# Side-chain recognition between a minibinder and a Rhodococcus LGFP repeat protein

Target sequence: MGTVTAAAAPAPGPVHVQAADCKGYWPSPYQVCGEIKDLYDSLGGPSSSLSFPKGNEVTNPDGSKRQEFLGGAIVWTAATGAYVE

Starting binder sequence: GGINSKNITVADVKEEAAEFQALVNKYAKRPLSKDQKKALKNTRAVIARLKKERKNSPKAVKILLDLRAMLIKAMS

Predicted complex (target, then binder):
Amino acid sequence: MGTVTAAAAPAPGPVHVQAADCKGYWPSPYQVCGEIKDLYDSLGGPSSSLSFPKGNEVTNPDGSKRQEFLGGAIVWTAATGAYVE
Amino acid sequence: GGINSKNITVADVKEEAAEFQALVNKYAKRPLSKDQKKALKNTRAVIARLKKERKNSPKAVKILLDLRAMLIKAMS
């Protein structure tokens, strides 16, 4: 019952745990996760006009998420999915 | 500085890119992990792209400066 408690959400199996889909982009110390990561990688990641992550993802009170990059930002909402701001 | 949003030109972006490329080359001579080598390769790609950028805006110079600061910190 406590096999996968604090160290991680349930294994990255079929549960589709979004938090487990994080990726680092050294030399930036920040990670990009989930649907924001998917869009960012589809644009070319660090070689896109966004360049490297400038901060971690922030969740706003309304549930939307935003992540800043050196060249811009990506926003996610349940209604729209991820898009470049 | 040297950074003035009204007068930032392609030459200003190229100058910052050249200085940053020189720094990357200097770090590349150090012992590096495989991940660090890959990241420097990606960093070179960003520098090369911004150096050729038709949008020679203050934004491009700021990206170069901010990324350089990240790299310096990561290598310290």

The target was an LGFP repeat-containing protein from Rhodococcus, or possibly one domain of it. Its binding site lay in loops, combining the nonpolar side chains of W26, P27, F52 and L70 with a serine-rich stretch from S47 to S51.

The 76-residue binder faced this site with helices 2 and 3. Its Q36, A39, L71, A74 and M75 gathered around target W26, its V46 and L67 met target F52, and its I63, D66, L67 and M70 lay against target L70. Binder R49 formed a hydrogen bond to the backbone of target S47.

All structures and binding outcomes here were computed, and none was checked by experiment. Each variant was made from, and compared with, the best design so far, called the reference.

## 1. Q to K at position 36 and L to F at position 67

This variant was a poorer predicted binder than the starting design, which remained the reference. On helix 2, K36 lay against target W26 as the glutamine had. On helix 3, F67 kept the leucine's contacts with target F52 and L70 and also reached P27. Binder R49 gained a hydrogen bond to the backbone of target S48, but binder D66 left target L70. The larger ring may have disturbed the fit, though neither mutation was tested alone.

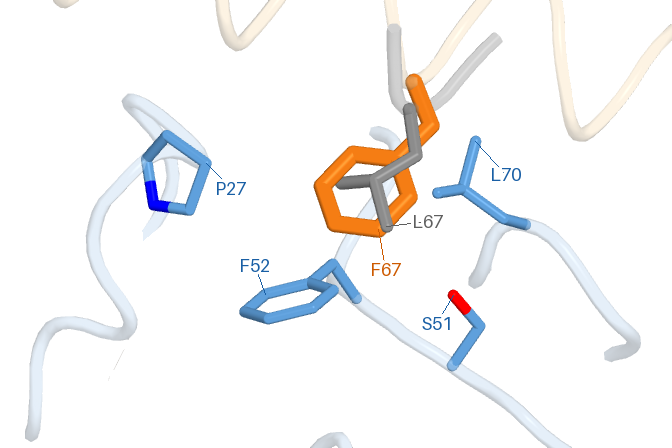
L to F at position 67, with the old side chain in gray, the new one in orange, and target P27, S51, F52 and L70 in blue. The close-ups each come from a single predicted structure, whose polar contacts are dashed; the text goes by what most predictions agree on, which may be fewer bonds.

## 2. S to P at position 57

With this single mutation the design was predicted to bind better, and it became the reference. Neither serine nor proline made a lasting contact with the target, so direct contacts did not explain the gain. Proline restricts the backbone and may have steadied the beginning of helix 3.

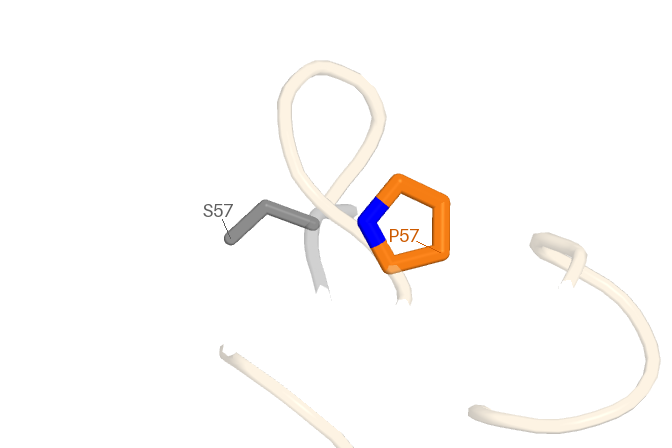
S to P at position 57, with no target residue near enough to be drawn.

## 3. M to E at position 70 and L to P at position 71

The pair produced a far poorer predicted binder and was dropped. In the reference, binder M70 had covered target P27, S28 and L70, while binder L71 had rested on target W26 and P27. The variant could not be placed reliably on the target. A charge on a largely nonpolar patch or a proline within helix 3 could each have been responsible.

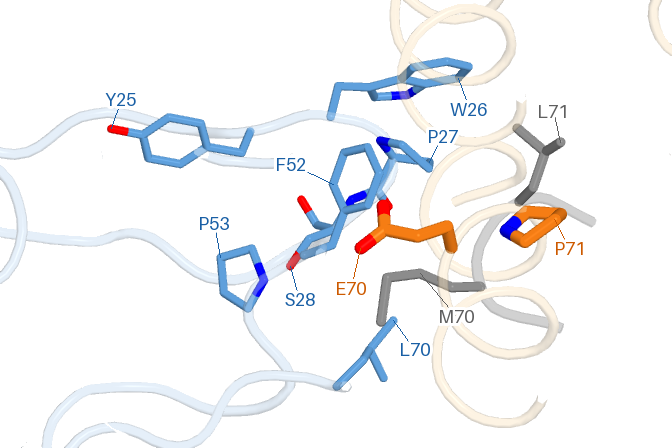
M to E at position 70 and L to P at position 71, laid onto the reference pose near target W26, P27, S28, F52 and L70.

## 4. I to W at position 63 and L to V at position 67

This variant was predicted to bind far worse, and the reference stood. Binder I63 had touched target L70, whereas tryptophan spread over target S49, L70 and G71 and hydrogen-bonded to the L70 backbone. One helical turn along, the shorter V67 kept target F52 but lost L70. The added contacts apparently could not offset either the ring's bulk or the thinner packing beside it.

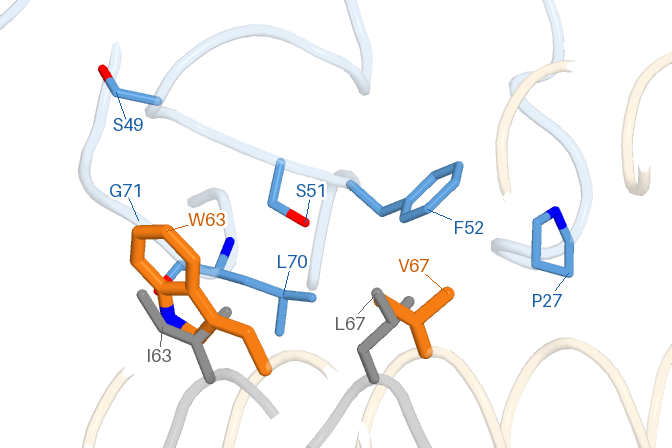
I to W at position 63 and L to V at position 67, near target S49, F52, L70 and G71.

## 5. I to A at position 8 and R to M at position 49

The result was a poorer predicted binder, and neither mutation was kept. Position 8, in a binder loop, had no stable target contact before or after. On helix 2, R49 had lain against target S49 in this reference. Methionine touched target S48 and S49, and binder I63 picked up target G71. A nonpolar side chain probably suited the serine-rich loop less well, despite touching more of it.

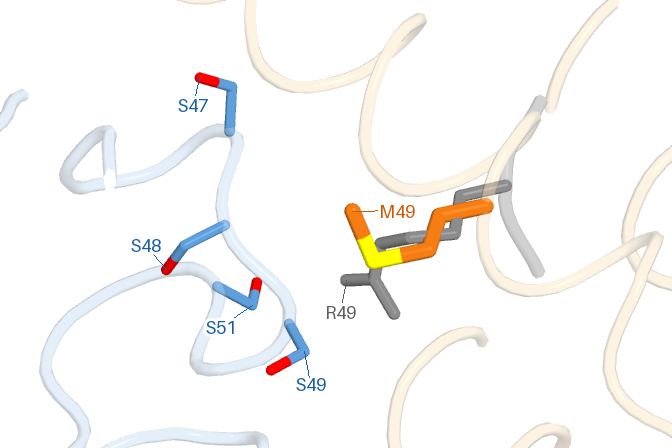
R to M at position 49, beside target S47, S48, S49 and S51.

## 6. R to M at position 49

Carrying only this mutation, the design was predicted to bind far worse and was set aside. The arginine's contact with target S49 disappeared, and methionine merely grazed target S47. This isolated the cost of replacing R49. The contacts did not explain why the loss had been smaller when position 8 changed too.

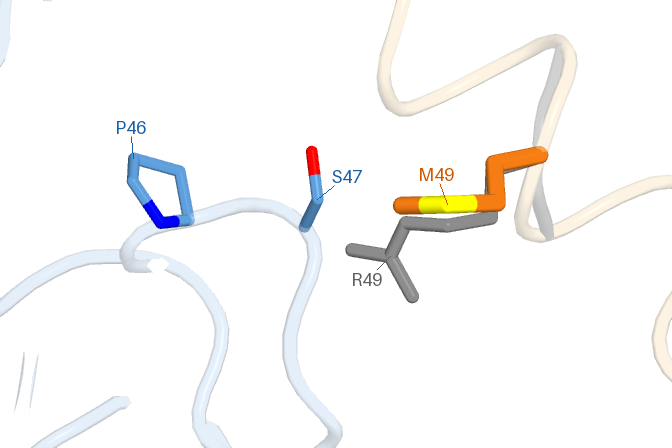
R to M at position 49 near target P46 and S47, with the old binder laid onto the new pose.

## 7. A to T at position 45 and M to W at position 70

These mutations gave a far poorer predicted binder and were not retained. On helix 2, T45 settled against target S47, which alanine had only brushed. Binder W70 kept the methionine's contacts with target P27, S28 and L70 and extended to P29, Y30 and K54. A wider footprint thus did not mean a better fit, perhaps because a rigid indole could not follow the surface as methionine did. The threonine's share was unresolved.

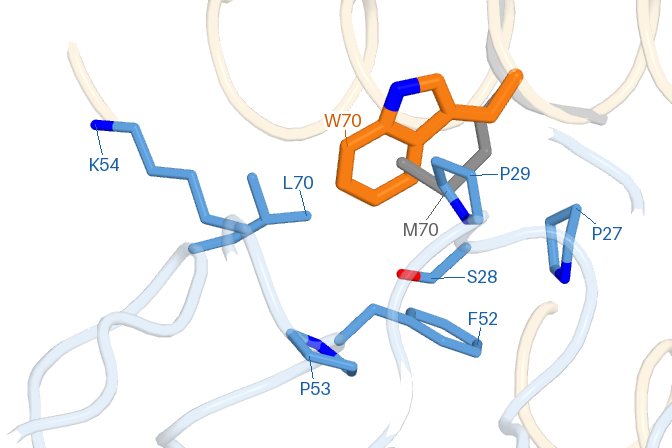
M to W at position 70 near target P27, S28, P29, K54 and L70, with the old binder laid onto the new pose.

## 8. N to D at position 42 and V to I at position 46

The variant was a better predicted binder, and both helix 2 mutations joined P57 in the reference. Binder N42 had met target P46, and aspartate met F52 as well. Binder V46 had only skimmed target P46 and S51, whereas isoleucine, larger by one carbon, sat against target S51 and F52. Binder I63 also gained target G71. Closer packing around target F52 was a plausible cause, with either mutation or both contributing.

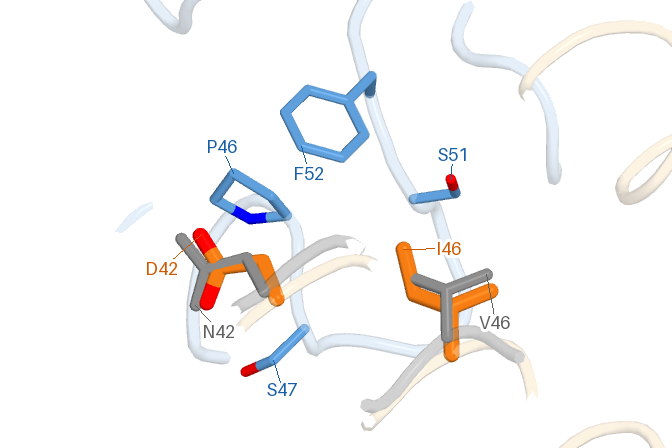
V to I at position 46 and N to D at position 42, facing target P46, S47, S51 and F52.

## 9. I to H at position 63 and L to K at position 67

This combination was predicted to bind far worse than the new reference and was discarded. Binder H63 kept target L70 but exchanged G71 for S51, with which it formed a hydrogen bond. Binder K67 still lay on target F52 and L70, bringing a charge to a nonpolar surface. Binder K59 lost its hold on target G71, and binder L71 left target W26. The cost of shielding polar groups from water probably outweighed the new bond.

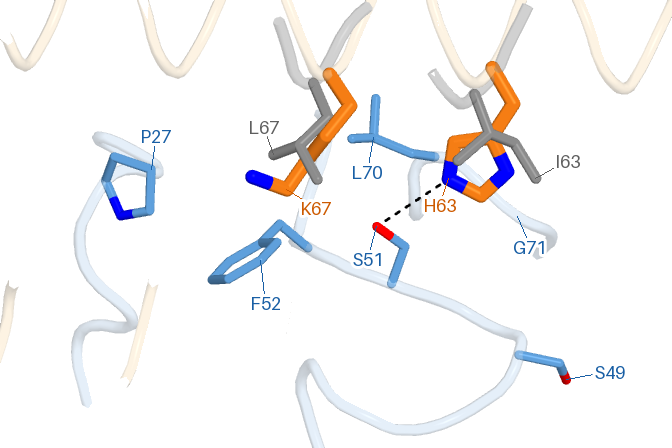
I to H at position 63 and L to K at position 67, near target S51, F52, L70 and G71.

## 10. R to M at position 49

In the reference now carrying D42 and I46, this mutation made a far poorer predicted binder, so arginine stayed. Here R49 had hydrogen-bonded to the backbone of target S47 and S48. Methionine rested on target S48 and S49, but its side chain could donate no such bonds. Binder I46 also traded target F52 for S47, suggesting that the arginine helped to position helix 2.

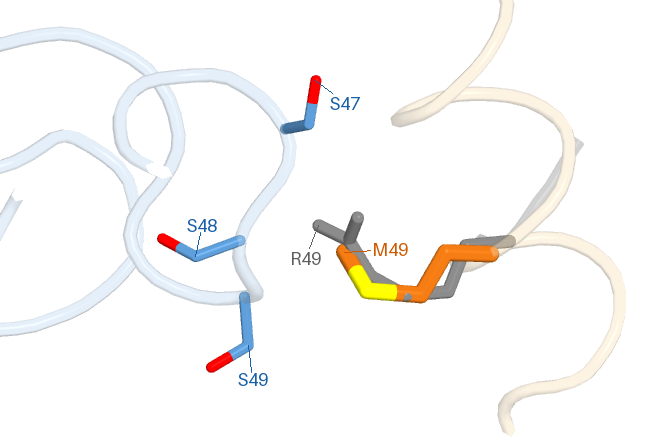
R to M at position 49, alongside target S47, S48 and S49.

## 11. A to V at position 39 and D to T at position 66

The double mutant was predicted to bind far worse and was abandoned. Binder A39 had touched target W26 and binder D66 target L70, but no dependable bound arrangement emerged for the variant. Valine may have crowded the tryptophan. Both new residues also branch at the beta carbon, a shape that helices tend to disfavor.

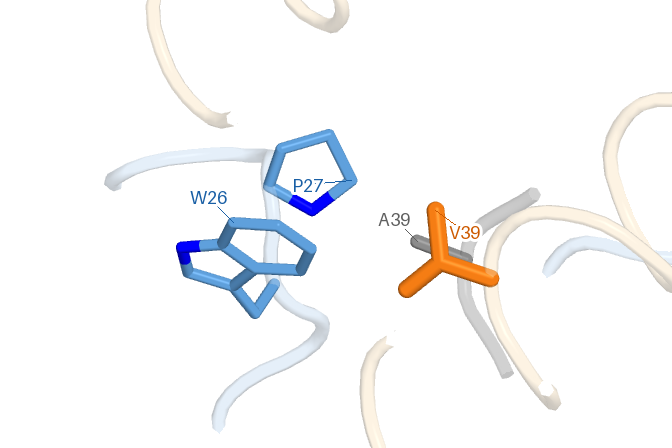
A to V at position 39, next to target W26 and P27.

## 12. L to G at position 71

Glycine here made the design a far poorer predicted binder, and leucine was retained. Binder L71 had packed against target W26 and P27, and without it the binder's placement became uncertain. Glycine removed the nonpolar side chain and probably loosened helix 3. The proline in variant 3 might likewise have harmed both packing and helix.

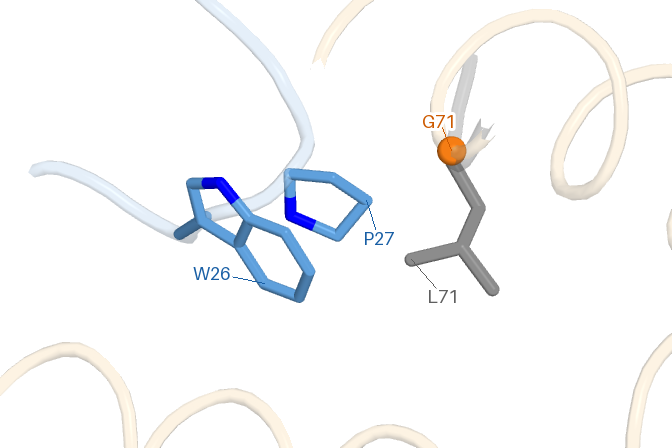
L to G at binder position 71, opposite target W26 and P27.

## 13. A to V at position 39 and L to M at position 67

The reference was unchanged after this variant, which was predicted to bind far worse. Binder A39 had met target W26, and binder L67 had bridged target F52 and L70. The new complex was too uncertain for contacts to be assigned. Valine at position 39, shared with variant 11, was a reasonable suspect, but it was never tested alone and methionine may have contributed.

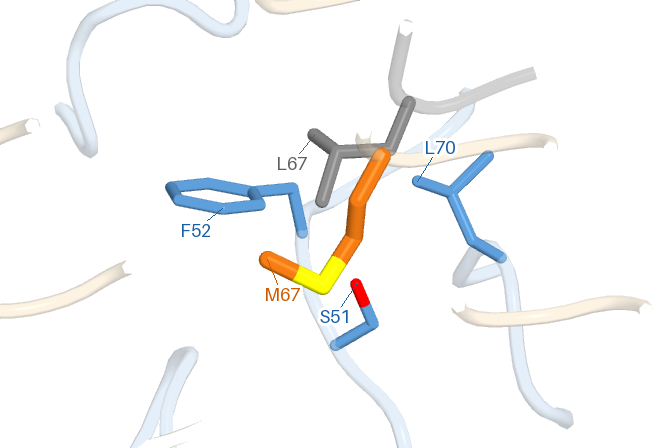
L to M at position 67, near target S51, F52 and L70.

## 14. D to H at position 35 and R to M at position 49

This helix 2 pair yielded a far poorer predicted binder and was not carried forward. Binder H35 lay against target W26, which aspartate had scarcely reached. As in variant 10, M49 replaced hydrogen bonds to the backbone of target S47 and S48 with simple contact at S48 and S49, and binder I46 moved from target F52 to S47. The histidine evidently did not compensate for the missing arginine.

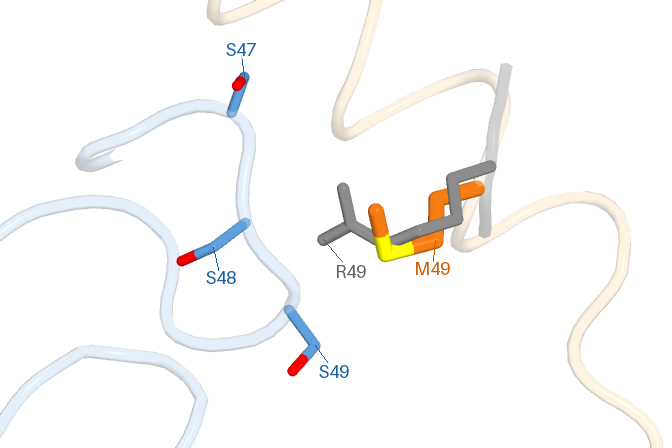
R to M at position 49, facing target S47, S48 and S49.

## 15. I to L at position 46 and M to H at position 70

With these mutations the design was predicted to bind far worse, and both were dropped. Binder I46 had fitted against target S51 and F52, and binder M70 against target P27, S28 and L70. The variant had no well-defined position on the target. Leucine altered the branching at one site and histidine introduced a polar ring at the other, so shape, polarity or both may have mattered.

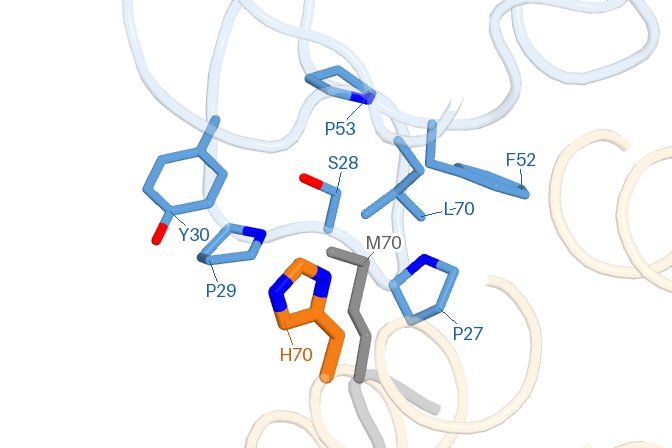
M to H at position 70, among target residues including P27, S28, F52 and L70.

## 16. I to V at position 46 and M to G at position 70

Shortening both side chains gave a far poorer predicted binder, leaving the reference in place. No trustworthy complex showed what became of their contacts with target S51 and F52 or with target P27, S28 and L70. Earlier designs had docked with valine at position 46, so the likelier cause was glycine, which stripped away the methionine's packing surface and tends to weaken helices.

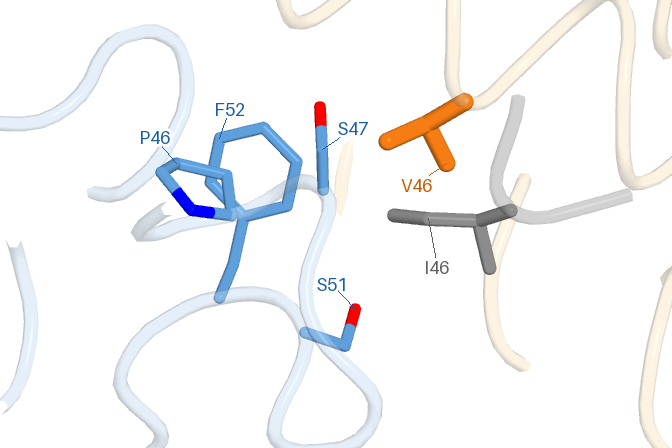
I to V at position 46, beside target P46, S47, S51 and F52.

## 17. D to H at position 42 and R to K at position 49

This variant was predicted to bind far worse and was not adopted. Binder H42 kept the aspartate's contacts with target P46 and F52 and added a hydrogen bond to S47. Binder K49 touched target S48 without the arginine's backbone hydrogen bonds, and binder L71 lost target W26 and P27. Positive charge alone seemed insufficient at position 49, although the histidine could also have been at fault.

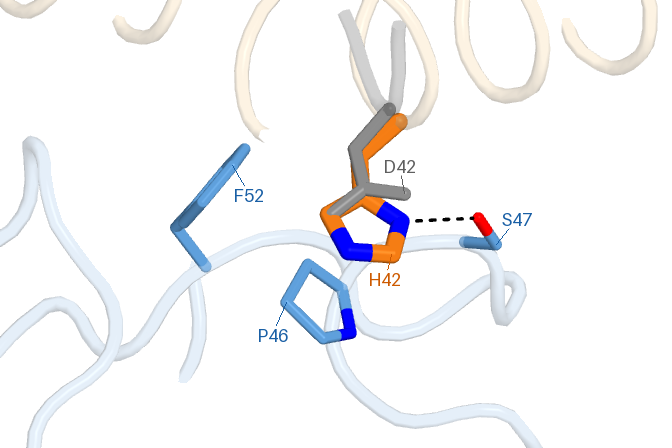
D to H at position 42, near target P46, S47 and F52.

## 18. A to G at position 39 and K to H at position 52

The design was predicted to bind better, and both helix 2 mutations entered the reference. Binder A39 had pressed on target W26, whereas glycine only brushed target W26, P27 and F52, and the neighboring binder L40 now reached W26. Binder position 52 had no persistent target contact as lysine or histidine. Removing a methyl group may have let the helix settle around the tryptophan, consistent with the outcomes for valine at position 39. An indirect effect of H52 remained possible.

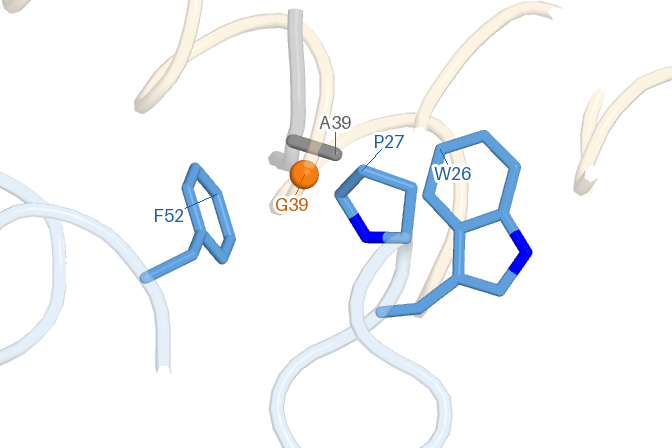
A to G at position 39, opposite target W26, P27 and F52.

## 19. K to E at position 59

The variant was predicted to bind about as well as the reference, which was kept. On helix 3, K59 had touched target G71 and hydrogen-bonded to its backbone, while glutamate made no lasting target contact. That bond apparently contributed little, perhaps because water could readily replace it at the edge of the interface.

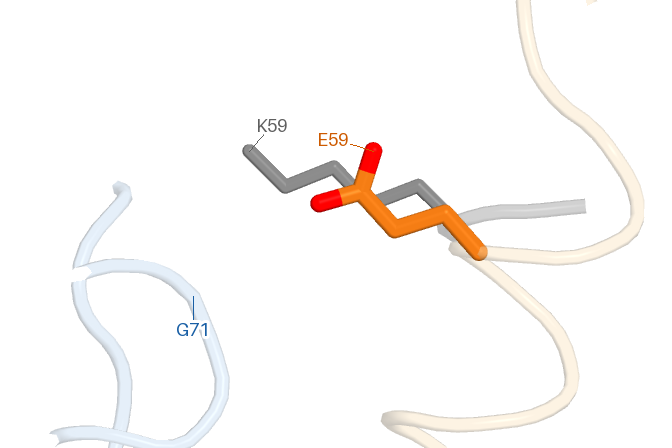
K to E at position 59, near target G71.

## The resulting design and the target's preferences

The best design overall was variant 18, a far better predicted binder than the start. It carried A to G at position 39, N to D at position 42, V to I at position 46, K to H at position 52 and S to P at position 57.

Final binder sequence: GGINSKNITVADVKEEAAEFQALVNKYAKRPLSKDQKKGLKDTRAIIARLKHERKNPPKAVKILLDLRAMLIKAMS

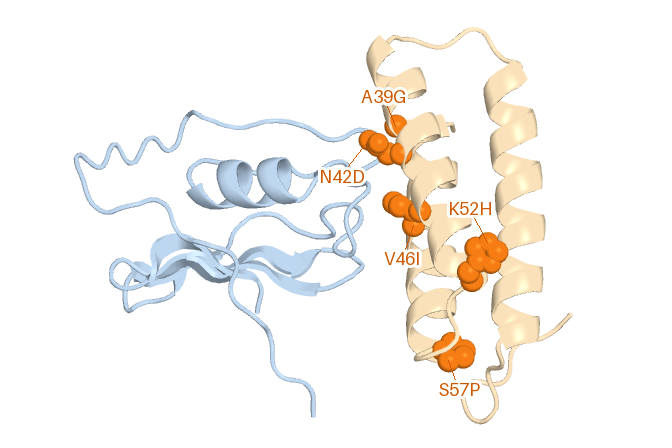
The whole final complex, with the target in pale blue, the binder in pale orange and side chains that differ from the start as orange spheres.

The predictions favored medium-sized nonpolar side chains along binder helix 3: I63 against target L70 and G71, L67 against target F52 and L70, M70 against target P27, S28 and L70, and L71 against target W26 and P27. Binder Q36, L40, A74 and M75 completed the surroundings of target W26.

On helix 2, they favored arginine at position 49, able to donate hydrogen bonds to the backbone of the target's serine-rich loop. They also favored binder D42 and I46 together beside target F52, and a very small residue at position 39, though glycine was tested only with H52. Away from the interface, proline was preferred at position 57, while position 59 accepted either charge.

The predictions argued against methionine at position 49 and glycine at position 71, each tested alone. On the weaker evidence of paired mutations, they also discouraged lysine at position 49, valine at position 39, proline at position 71, and aromatic, charged or undersized replacements across positions 63, 67 and 70. Across the series, they favored matching shape and polarity over simply touching more of the target.